Redesigning a minibinder for riboflavin kinase

The target is riboflavin kinase from the Patescibacteria group.

Target sequence: MKNKVKNLFVNQKSDNTWLSGEVIRGRGFAKKIKSPTLNFNNPKVLLGQREGVYACFLKINNKTYQGVLYYGPRLILKEKKNIIEIFVFDFNREIYGETVFFRLAGFIREPKNFSDFISLQKQLKQDCSEAIKTLESTKQ

Starting minibinder: ELDKLLKNLKKAEKEGDDDGIKKALRDIAKYLKKNPDPEKRKKVVKVVNEFLRKTRSLTHEFYVMDFAEELGFSAD

The two are predicted to dock like this:
Amino acid sequence: MKNKVKNLFVNQKSDNTWLSGEVIRGRGFAKKIKSPTLNFNNPKVLLGQREGVYACFLKINNKTYQGVLYYGPRLILKEKKNIIEIFVFDFNREIYGETVFFRLAGFIREPKNFSDFISLQKQLKQDCSEAIKTLESTKQ
Amino acid sequence: ELDKLLKNLKKAEKEGDDDGIKKALRDIAKYLKKNPDPEKRKKVVKVVNEFLRKTRSLTHEFYVMDFAEELGFSAD
């Protein structure tokens, strides 16, 4: 049986690291196809943060969720500016234009490109598993 | 036809069109399910892997995960 500890008291300084952003659509015809991740209009809220994949908490309409956050460049448009993308566990609502809050809870890994989708599958499954472990041991 | 679908993926990639990328991957998966040809499957795997090598987007990565699951690809 999984033992989850949600209400452990942590130091008060971690409660002051919640960040906010407005959820935007990705490029293209987002209205027809639901995006698996939340995209934000102001990645500068993480300026100076180490690029990579993080475990994170989110607050959406006063409910707390867990997720995996990517902070770094997309590279596809030769664009080197960092973006913020969050995959939210157990969440499949469209919330474009809404403001959500998120808090980083632990660094998982550096950014990387994948050579094939089999290695991608392994890594993303590992990322989600590591995020869950980190979040279960961290007070929201 | 497969070549057109693969061209749609490459075009969406060049334009940074996230919805176009997702649609192209779904259309390719649908085509391969209807046309279980090993050579066409190899061709698709090669093109999708080329796309993966160019992106660091978590959004694109989950699109490819959905594509792989739809076709029954799995990591051992």
């Amino acid at each position: 049986m999984k033992n989850k500890v949600k209400n452990l008291f942590v130091n008060q300084k971690s409660d002051n690291t919640w960040l906010s952003g407005e959820v935007i659509r990705g490029r293209g015809f987002a209205k027809k196809i639901k995006s698996p991740t939340l995209n934000f209009n102001n990645p500068k809220v993480l300026l100076g943060q180490r690029e990579g994949v993080y475990a994170c908490f989110l607050k959406i309409n006063n409910k707390t969720y867990q997720g995996v956050l990517y902070y770094g460049p997309r590279l596809i448009l030769k664009e080197k500016k960092n973006i913020i993308e969050i995959f939210v566990f157990d969440f499949n609502r469209e919330i474009y234009g809404e403001t959500v809050f998120f808090r980083l809870a632990g660094f998982i890994r550096e950014p990387k490109n994948f050579s094939d989708f089999i290695s991608l599958q392994k890594q993303l499954k590992q990322d989600c598993s590591e995020a869950i472990k980190t979040l279960e041991s961290t007070k929201q | 036809e497969l070549d057109k679908l693969l061209k749609n993926l490459k075009k969406a990639e060049k334009e940074g069109d996230d919805d176009g990328i997702k649609k192209a991957l779904r259309d390719i998966a649908k085509y391969l399910k209807k046309n279980p040809d090993p050579e066409k499957r190899k061709k698709v795997v090669k093109v999708v892997n080329e796309f993966l090598r160019k992106t660091r987007s978590l959004t694109h990565e989950f699109y490819v995960m959905d594509f792989a699951e739809e076709l029954g690809f799995s990591a051992d």

Every structure here is modeled, and every effect on binding is a computed estimate that no experiment has tested.

1. H60N is predicted to give a worse binder than its parent, the best design so far, which here is the starting sequence. H60, in the binder's helix 4, hydrogen bonds to target R74 and rests against target I76. Asparagine only grazes R74, which suggests that it lacks the reach and surface of the histidine ring. H60 stays.

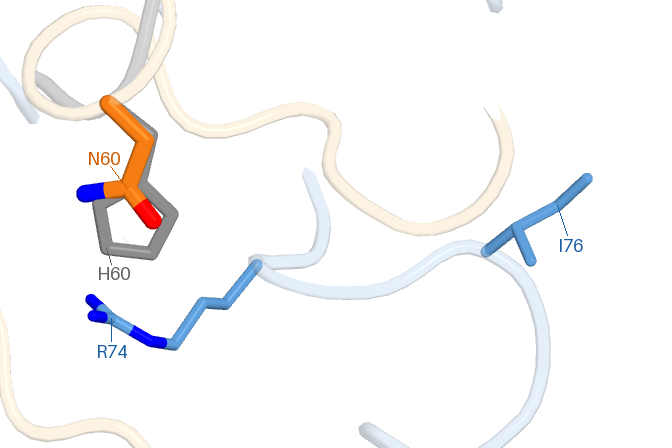
H60N beside target R74 and I76, with the old side chain in gray, the new one in orange and target residues in blue. Throughout, dashed lines are the polar contacts of just the one model drawn; only those that persist from model to model count as bonds in the text.

2. K23H makes no real difference to predicted binding. In helix 2, lysine brushes target I33, whereas histidine settles against it. That small gain in packing brings no clear benefit, and the parent is kept.

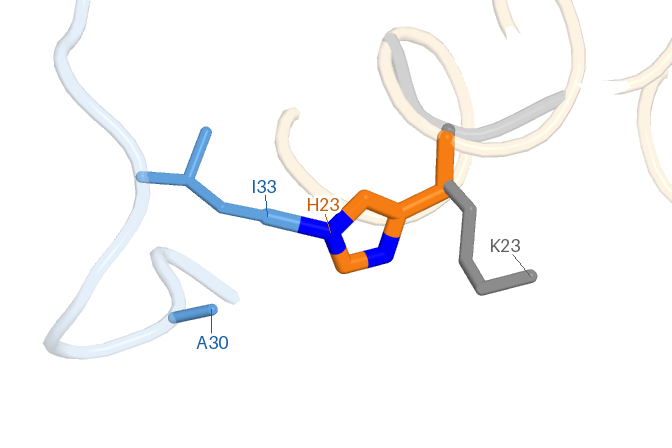
K23H with target A30 and I33.

3. Taken alone, E61I is expected to bind less tightly than the parent. Both side chains lie against target F114 and L120 from helix 4, while binder A75 loses its contact with target K122. Those nonpolar neighbors might seem to invite isoleucine, but a side chain that branches next to the backbone may fit less easily than a flexible one. The substitution is dropped.

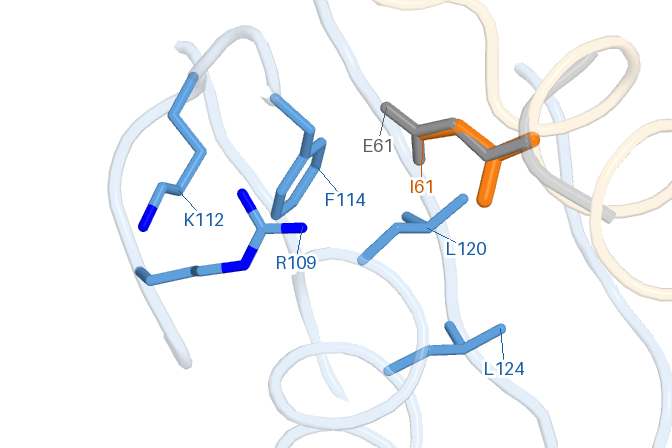
E61I among target R109, K112, F114, L120 and L124.

4. D18N is modeled as a worse binder. In helix 2, D18 forms a salt bridge with target R74 and a backbone hydrogen bond with target R27. Asparagine loses both and only skims R27. The two side chains are almost the same shape, so the negative charge is probably what matters. D18 stays.

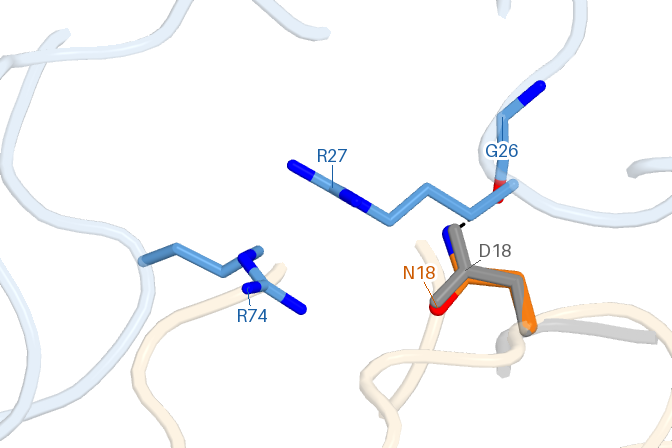
D18N with target G26, R27 and R74.

5. D19N/K54R/L58N/A68I makes predicted binding far worse. In the parent, D19 meets target R27, G28, A30 and I33, K54 has only glancing contacts, L58 nestles against target T37, Y70 and E85, and A68 touches target F117. The variant cannot be placed reliably on the target, so its contacts are unknown. A polar residue at the well-packed position 58 is one suspect, but any of the four could contribute, and all are discarded.

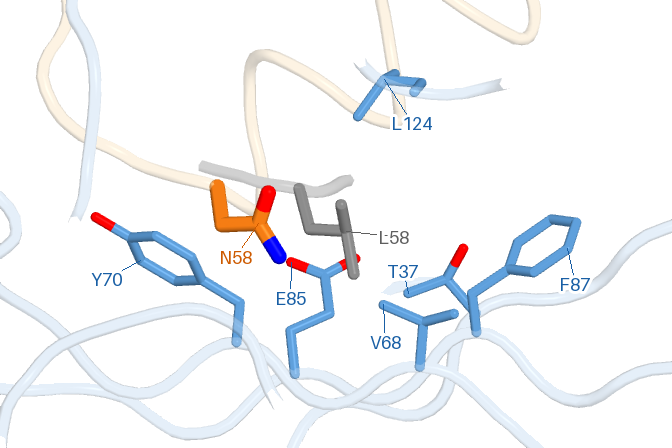
L58N amid target T37, V68, Y70, E85, F87 and L124.

6. On its own, E61Q is predicted to bind more tightly than the parent. Glutamine preserves the packing against target F114 and L120 and adds a hydrogen bond to the backbone of target K112. Elsewhere, binder F67 reaches target F117, while binder N49 loses its bond to that residue's backbone. The likely advantage is that glutamine keeps glutamate's shape and can donate a hydrogen bond, which the glutamate and isoleucine side chains cannot. This variant becomes the parent.

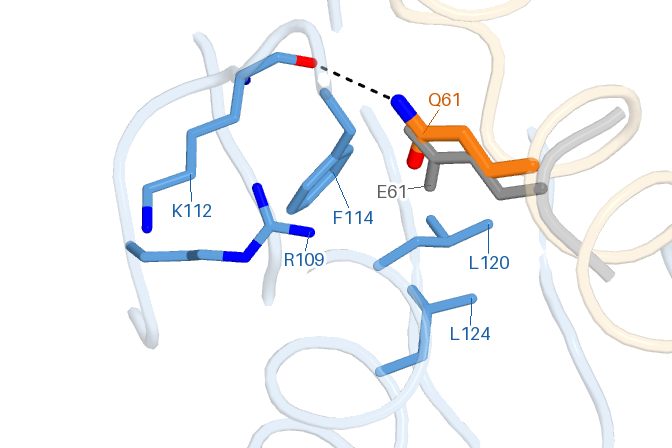
E61Q among target R109, K112, F114, L120 and L124.

7. V48L is computed to be a neutral change. Either residue reaches target F117 from helix 3. Binder L52 gains a backbone hydrogen bond with target F114, but binder F67 and A75 lose packing contacts, so the effects may cancel. V48 stays.

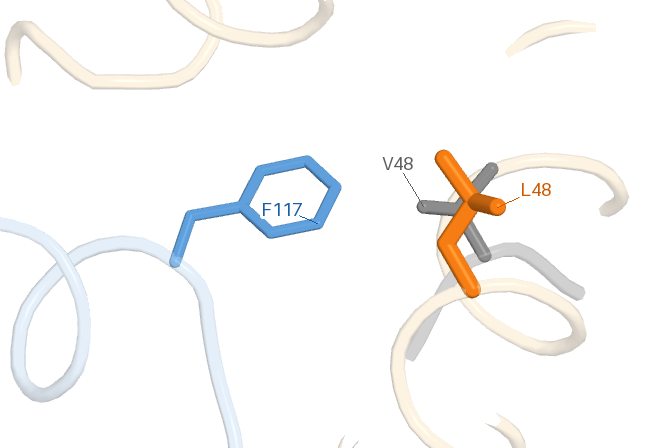
V48L next to target F117.

8. D17S/S57V/T59I/A68G weakens predicted binding. Around the start of helix 4, S57 and T59 both hydrogen bond to target E85, and T59 also bonds to target T37. Valine and isoleucine replace these bonds with packing, which may leave the charged E85 short of partners. The contact with target F117 also fades at G68, and S17 loses an already faint touch. The effects cannot be separated, and the parent stands.

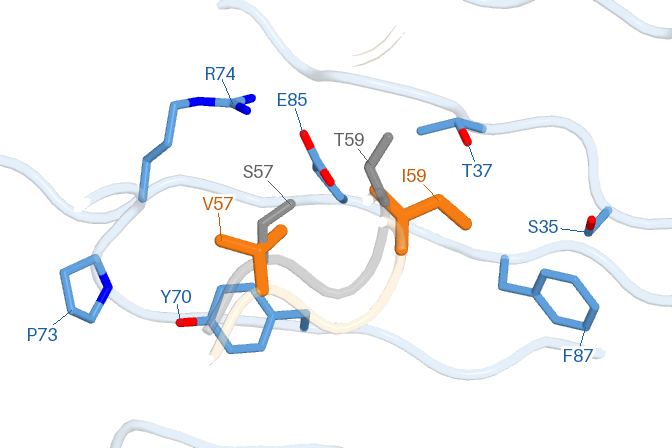
T59I and S57V with target T37, Y70, R74, E85 and F87.

9. G16D/N49H/R56T/F62I is predicted to give a better binder. Loop residue G16 has no stable contact, whereas D16 forms salt bridges with target R27, R74 and K80. In the loop before helix 4, T56 gives up arginine's hydrogen bond to target N113 but bonds to target Y70 and the backbone of P73. H49, in helix 3, restores the bond to the backbone of target F117, and I62, in helix 4, keeps target P36 and F87 while losing L124. An acid facing a basic patch is a plausible contributor, though no substitution is isolated. All four carry forward.

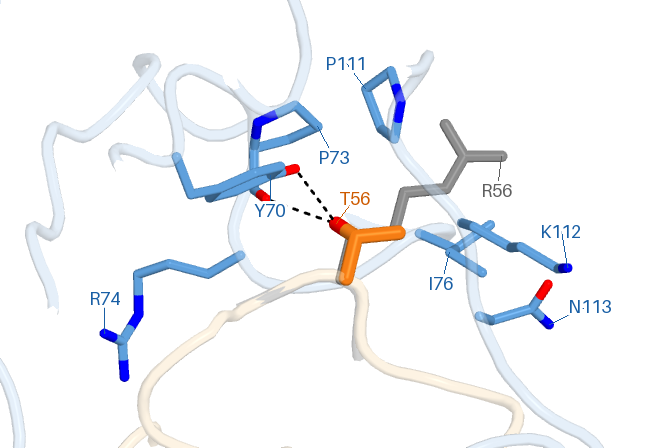
R56T with target Y70, P73, R74, I76, P111, K112 and N113.

10. By itself, D76Q is expected to bind about as tightly as the parent. The binder's last residue loses a salt bridge with target K125 and finds no lasting replacement. An ion pair at a chain end may be too mobile to count for much. The parent is unchanged.

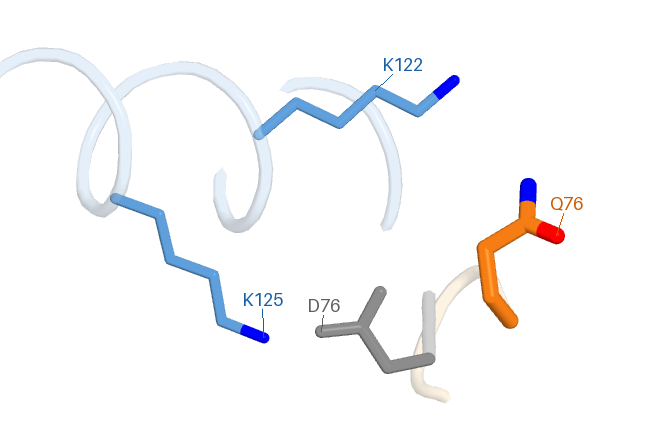
D76Q near target K122 and K125.

11. L71M is modeled as a neutral change. Neither side chain makes a consistent contact with the target from this spot in helix 4, which probably explains the indifference, although binder K22 and M65 each lose a contact. L71 stays.

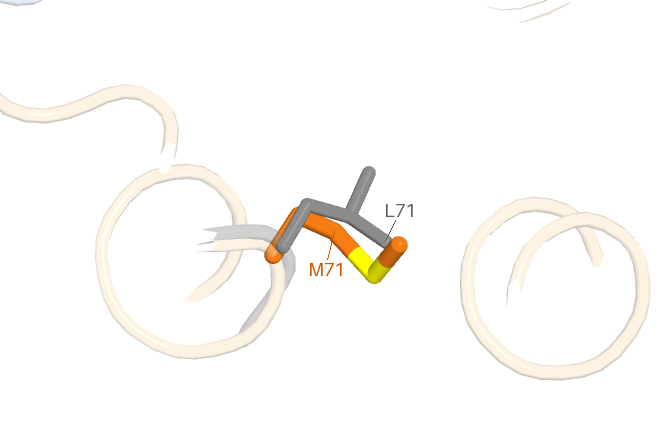
L71M, with no target residue near enough to show.

12. F73L leaves predicted binding about where it was. From the binder's tail, leucine leans on target F117 just as phenylalanine does, suggesting that this contact needs nonpolar surface more than an aromatic ring. The parent keeps F73.

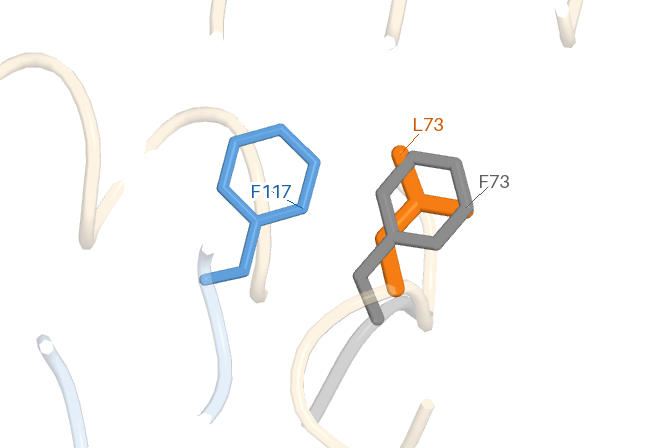
F73L next to target F117.

13. Taken together, D19S/H49F/Q61R/F73Y is expected to bind less tightly than the parent. In helix 2, S19 loses aspartate's hydrogen bonds to the backbone of target R27 and F29. F49 still packs but no longer bonds to the backbone of target F117. R61 keeps the bond to target K112, yet brings a positive charge close to target R109. Y73 retains target F117 and adds a backbone bond to target Q121. Lost bonds and repulsion could both be responsible, and the set is dropped.

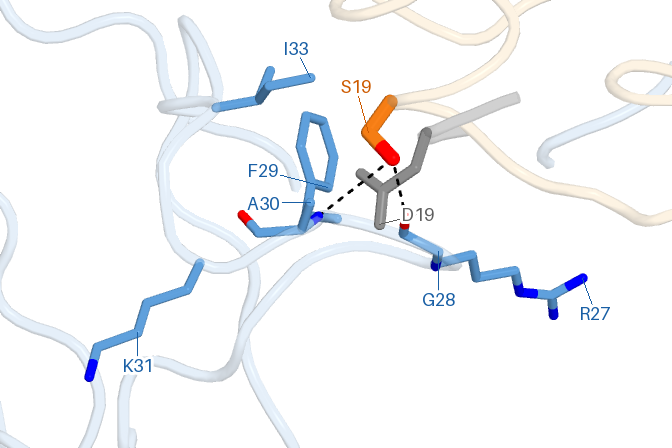
D19S with target R27, G28, F29, A30, K31 and I33.

14. Y63M/M65L/S74A/D76Q is computed to be a better binder. In helix 4, M63 keeps the contact with target P36, and L65 those with target Q121 and L124. In the tail, A74 trades a hydrogen bond to target Q121 for packing, and Q76 gives up the salt bridge to target K125. Binder T59 and E69 gain hydrogen bonds to target N39 and Q121, respectively. Since D76Q alone is neutral, the gain probably involves the other three, though their own contacts do not explain it. This variant becomes the parent.

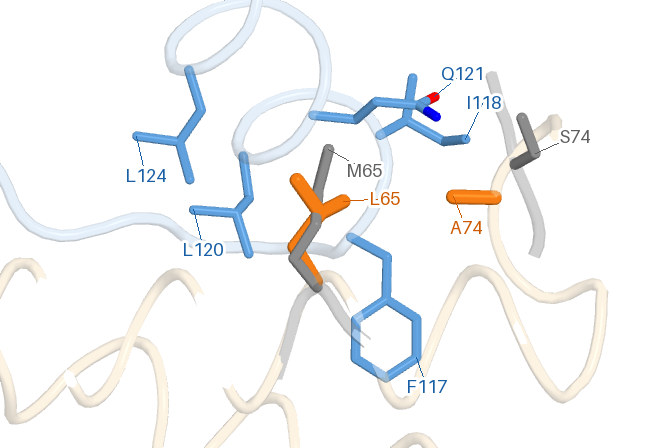
M65L and S74A with target F117, I118, L120, Q121 and L124.

15. E13R makes the design bind no differently, by prediction. Both side chains merely graze target L75 from helix 1, so the position seems too peripheral for a charge reversal to matter. E13 stays.

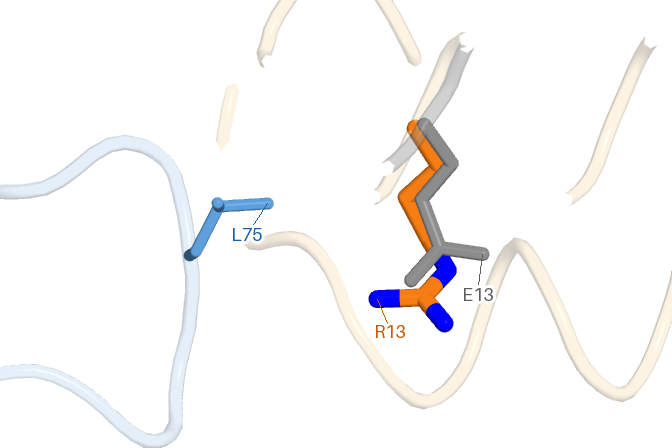
E13R near target L75.

16. As a group, R53Q/L58V/I62T/Q76S is predicted to bind less tightly than the parent. In helix 4, V58 keeps target Y70 but loses T37 and V68, while T62 keeps target F87 but loses P36. Q53, in helix 3, preserves its own backbone bonds but drops arginine's bond to the backbone of target S115. Binder position 76 remains marginal. Thinner nonpolar packing at 58 and 62 is a reasonable, unproven explanation. None of the four is kept.

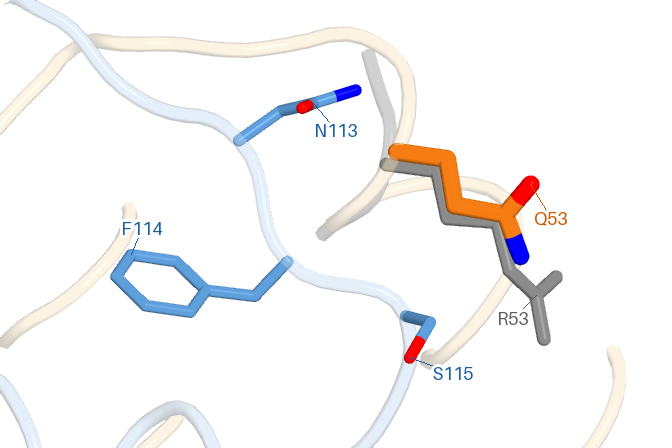
R53Q beside target N113, F114 and S115.

17. K14L/L58K/I62Q/A75K is modeled as a far worse binder, and it shifts on the target. K58 loses target T37 and Y70 and places a charged side chain against the nonpolar V68 and F87, albeit also beside target E85. Q62 loses target P36. L14 in helix 1 and K75 in the tail lose backbone hydrogen bonds to target K78 and Q121, respectively. Polar groups in a largely hydrophobic site may drive the shift, but the cause is not isolated. The parent stands.

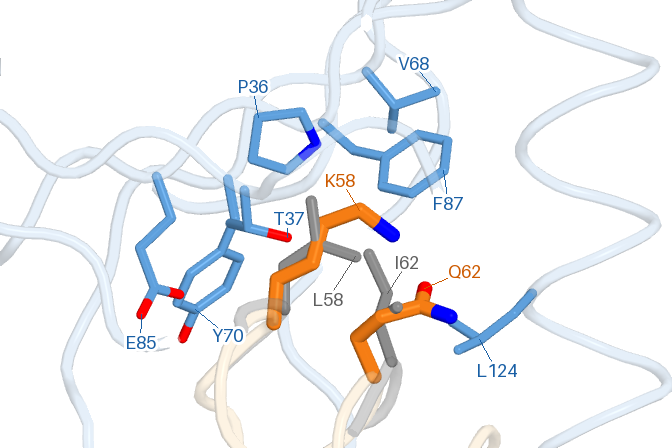
L58K and I62Q amid target P36, T37, V68, Y70, E85, F87 and L124.

18. V48I/T55L/T56I/L58I makes predicted binding worse. L55 loses threonine's hydrogen bond to the backbone of target R74, and I56 packs broadly but loses the bonds to target Y70, P73 and R74. Neighboring binder residues K54 and S57 lose backbone bonds too. I48 still touches target F117, while I58 keeps target T37 and Y70 but loses V68. The loop's broken polar network may be the main cost, though position 58 could share the blame. The variant is set aside.

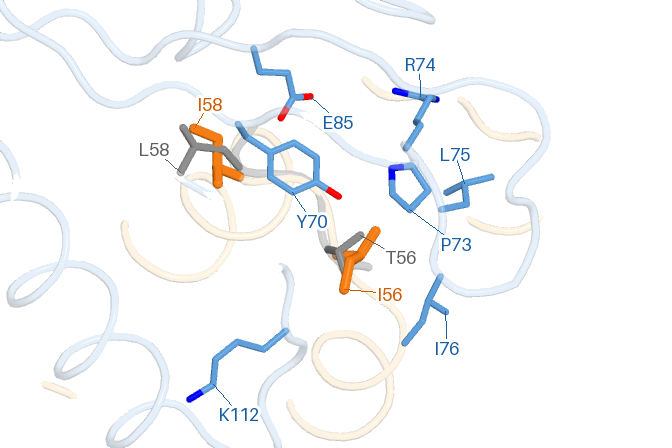
T56I and L58I with target Y70, P73, R74, L75, I76, E85 and K112.

The best design overall is variant 14, which carries G16D/N49H/R56T/E61Q/F62I/Y63M/M65L/S74A/D76Q relative to the start. It is predicted to bind far better than the starting minibinder, and its interface is modeled with confidence.

Final sequence: ELDKLLKNLKKAEKEDDDDGIKKALRDIAKYLKKNPDPEKRKKVVKVVHEFLRKTTSLTHQIMVLDFAEELGFAAQ

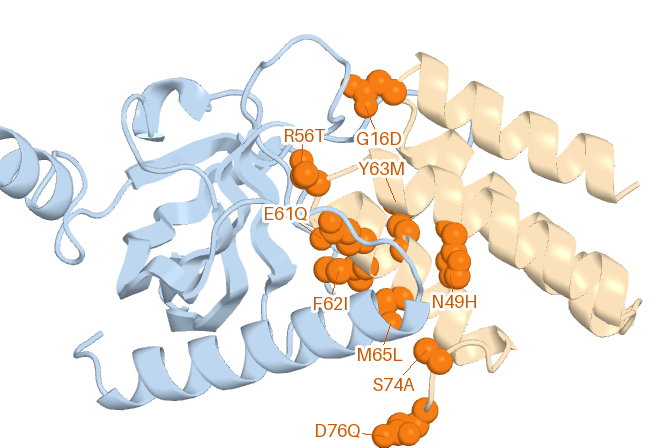
The final complex, with the target in pale blue, the binder in pale orange and the side chains that differ from the start as orange spheres.

So what does this target want? The predictions favor an interface centered on the binder's helix 4 and the loop leading into it. Small hydroxyl side chains at binder 55, 56, 57 and 59 supply hydrogen bonds to target T37, N39, Y70 and E85 and to the backbone of P73 and R74. Beside them, leucine at 58 and a hydrophobic residue such as isoleucine at 62 cover target P36, V68, Y70 and F87. These preferences are inferred from combined substitutions. Single substitutions give firmer support to histidine at 60, facing target R74, and glutamine at 61, which both packs and bonds to the target backbone.

Around that center, the predictions favor aspartate at binder 18, and probably at 16, facing the basic patch at target R27 and R74. Nonpolar side chains at binder 45, 48, 64, 68 and 73 surround target F117, with leucine tolerated at 48 and 73, while binder H49 and R53 bond to the nearby target backbone. The single substitutions tried at binder 13, 23, 71 and 76 matter little.

The changes to avoid, as modeled, are asparagine at binder 18 or 60 and isoleucine at 61. With less certainty about individual blame, the predictions also disfavor smaller or polar residues at 58 and 62, nonpolar replacements for the hydroxyls at 55, 56, 57 and 59, and a positive charge next to target R109.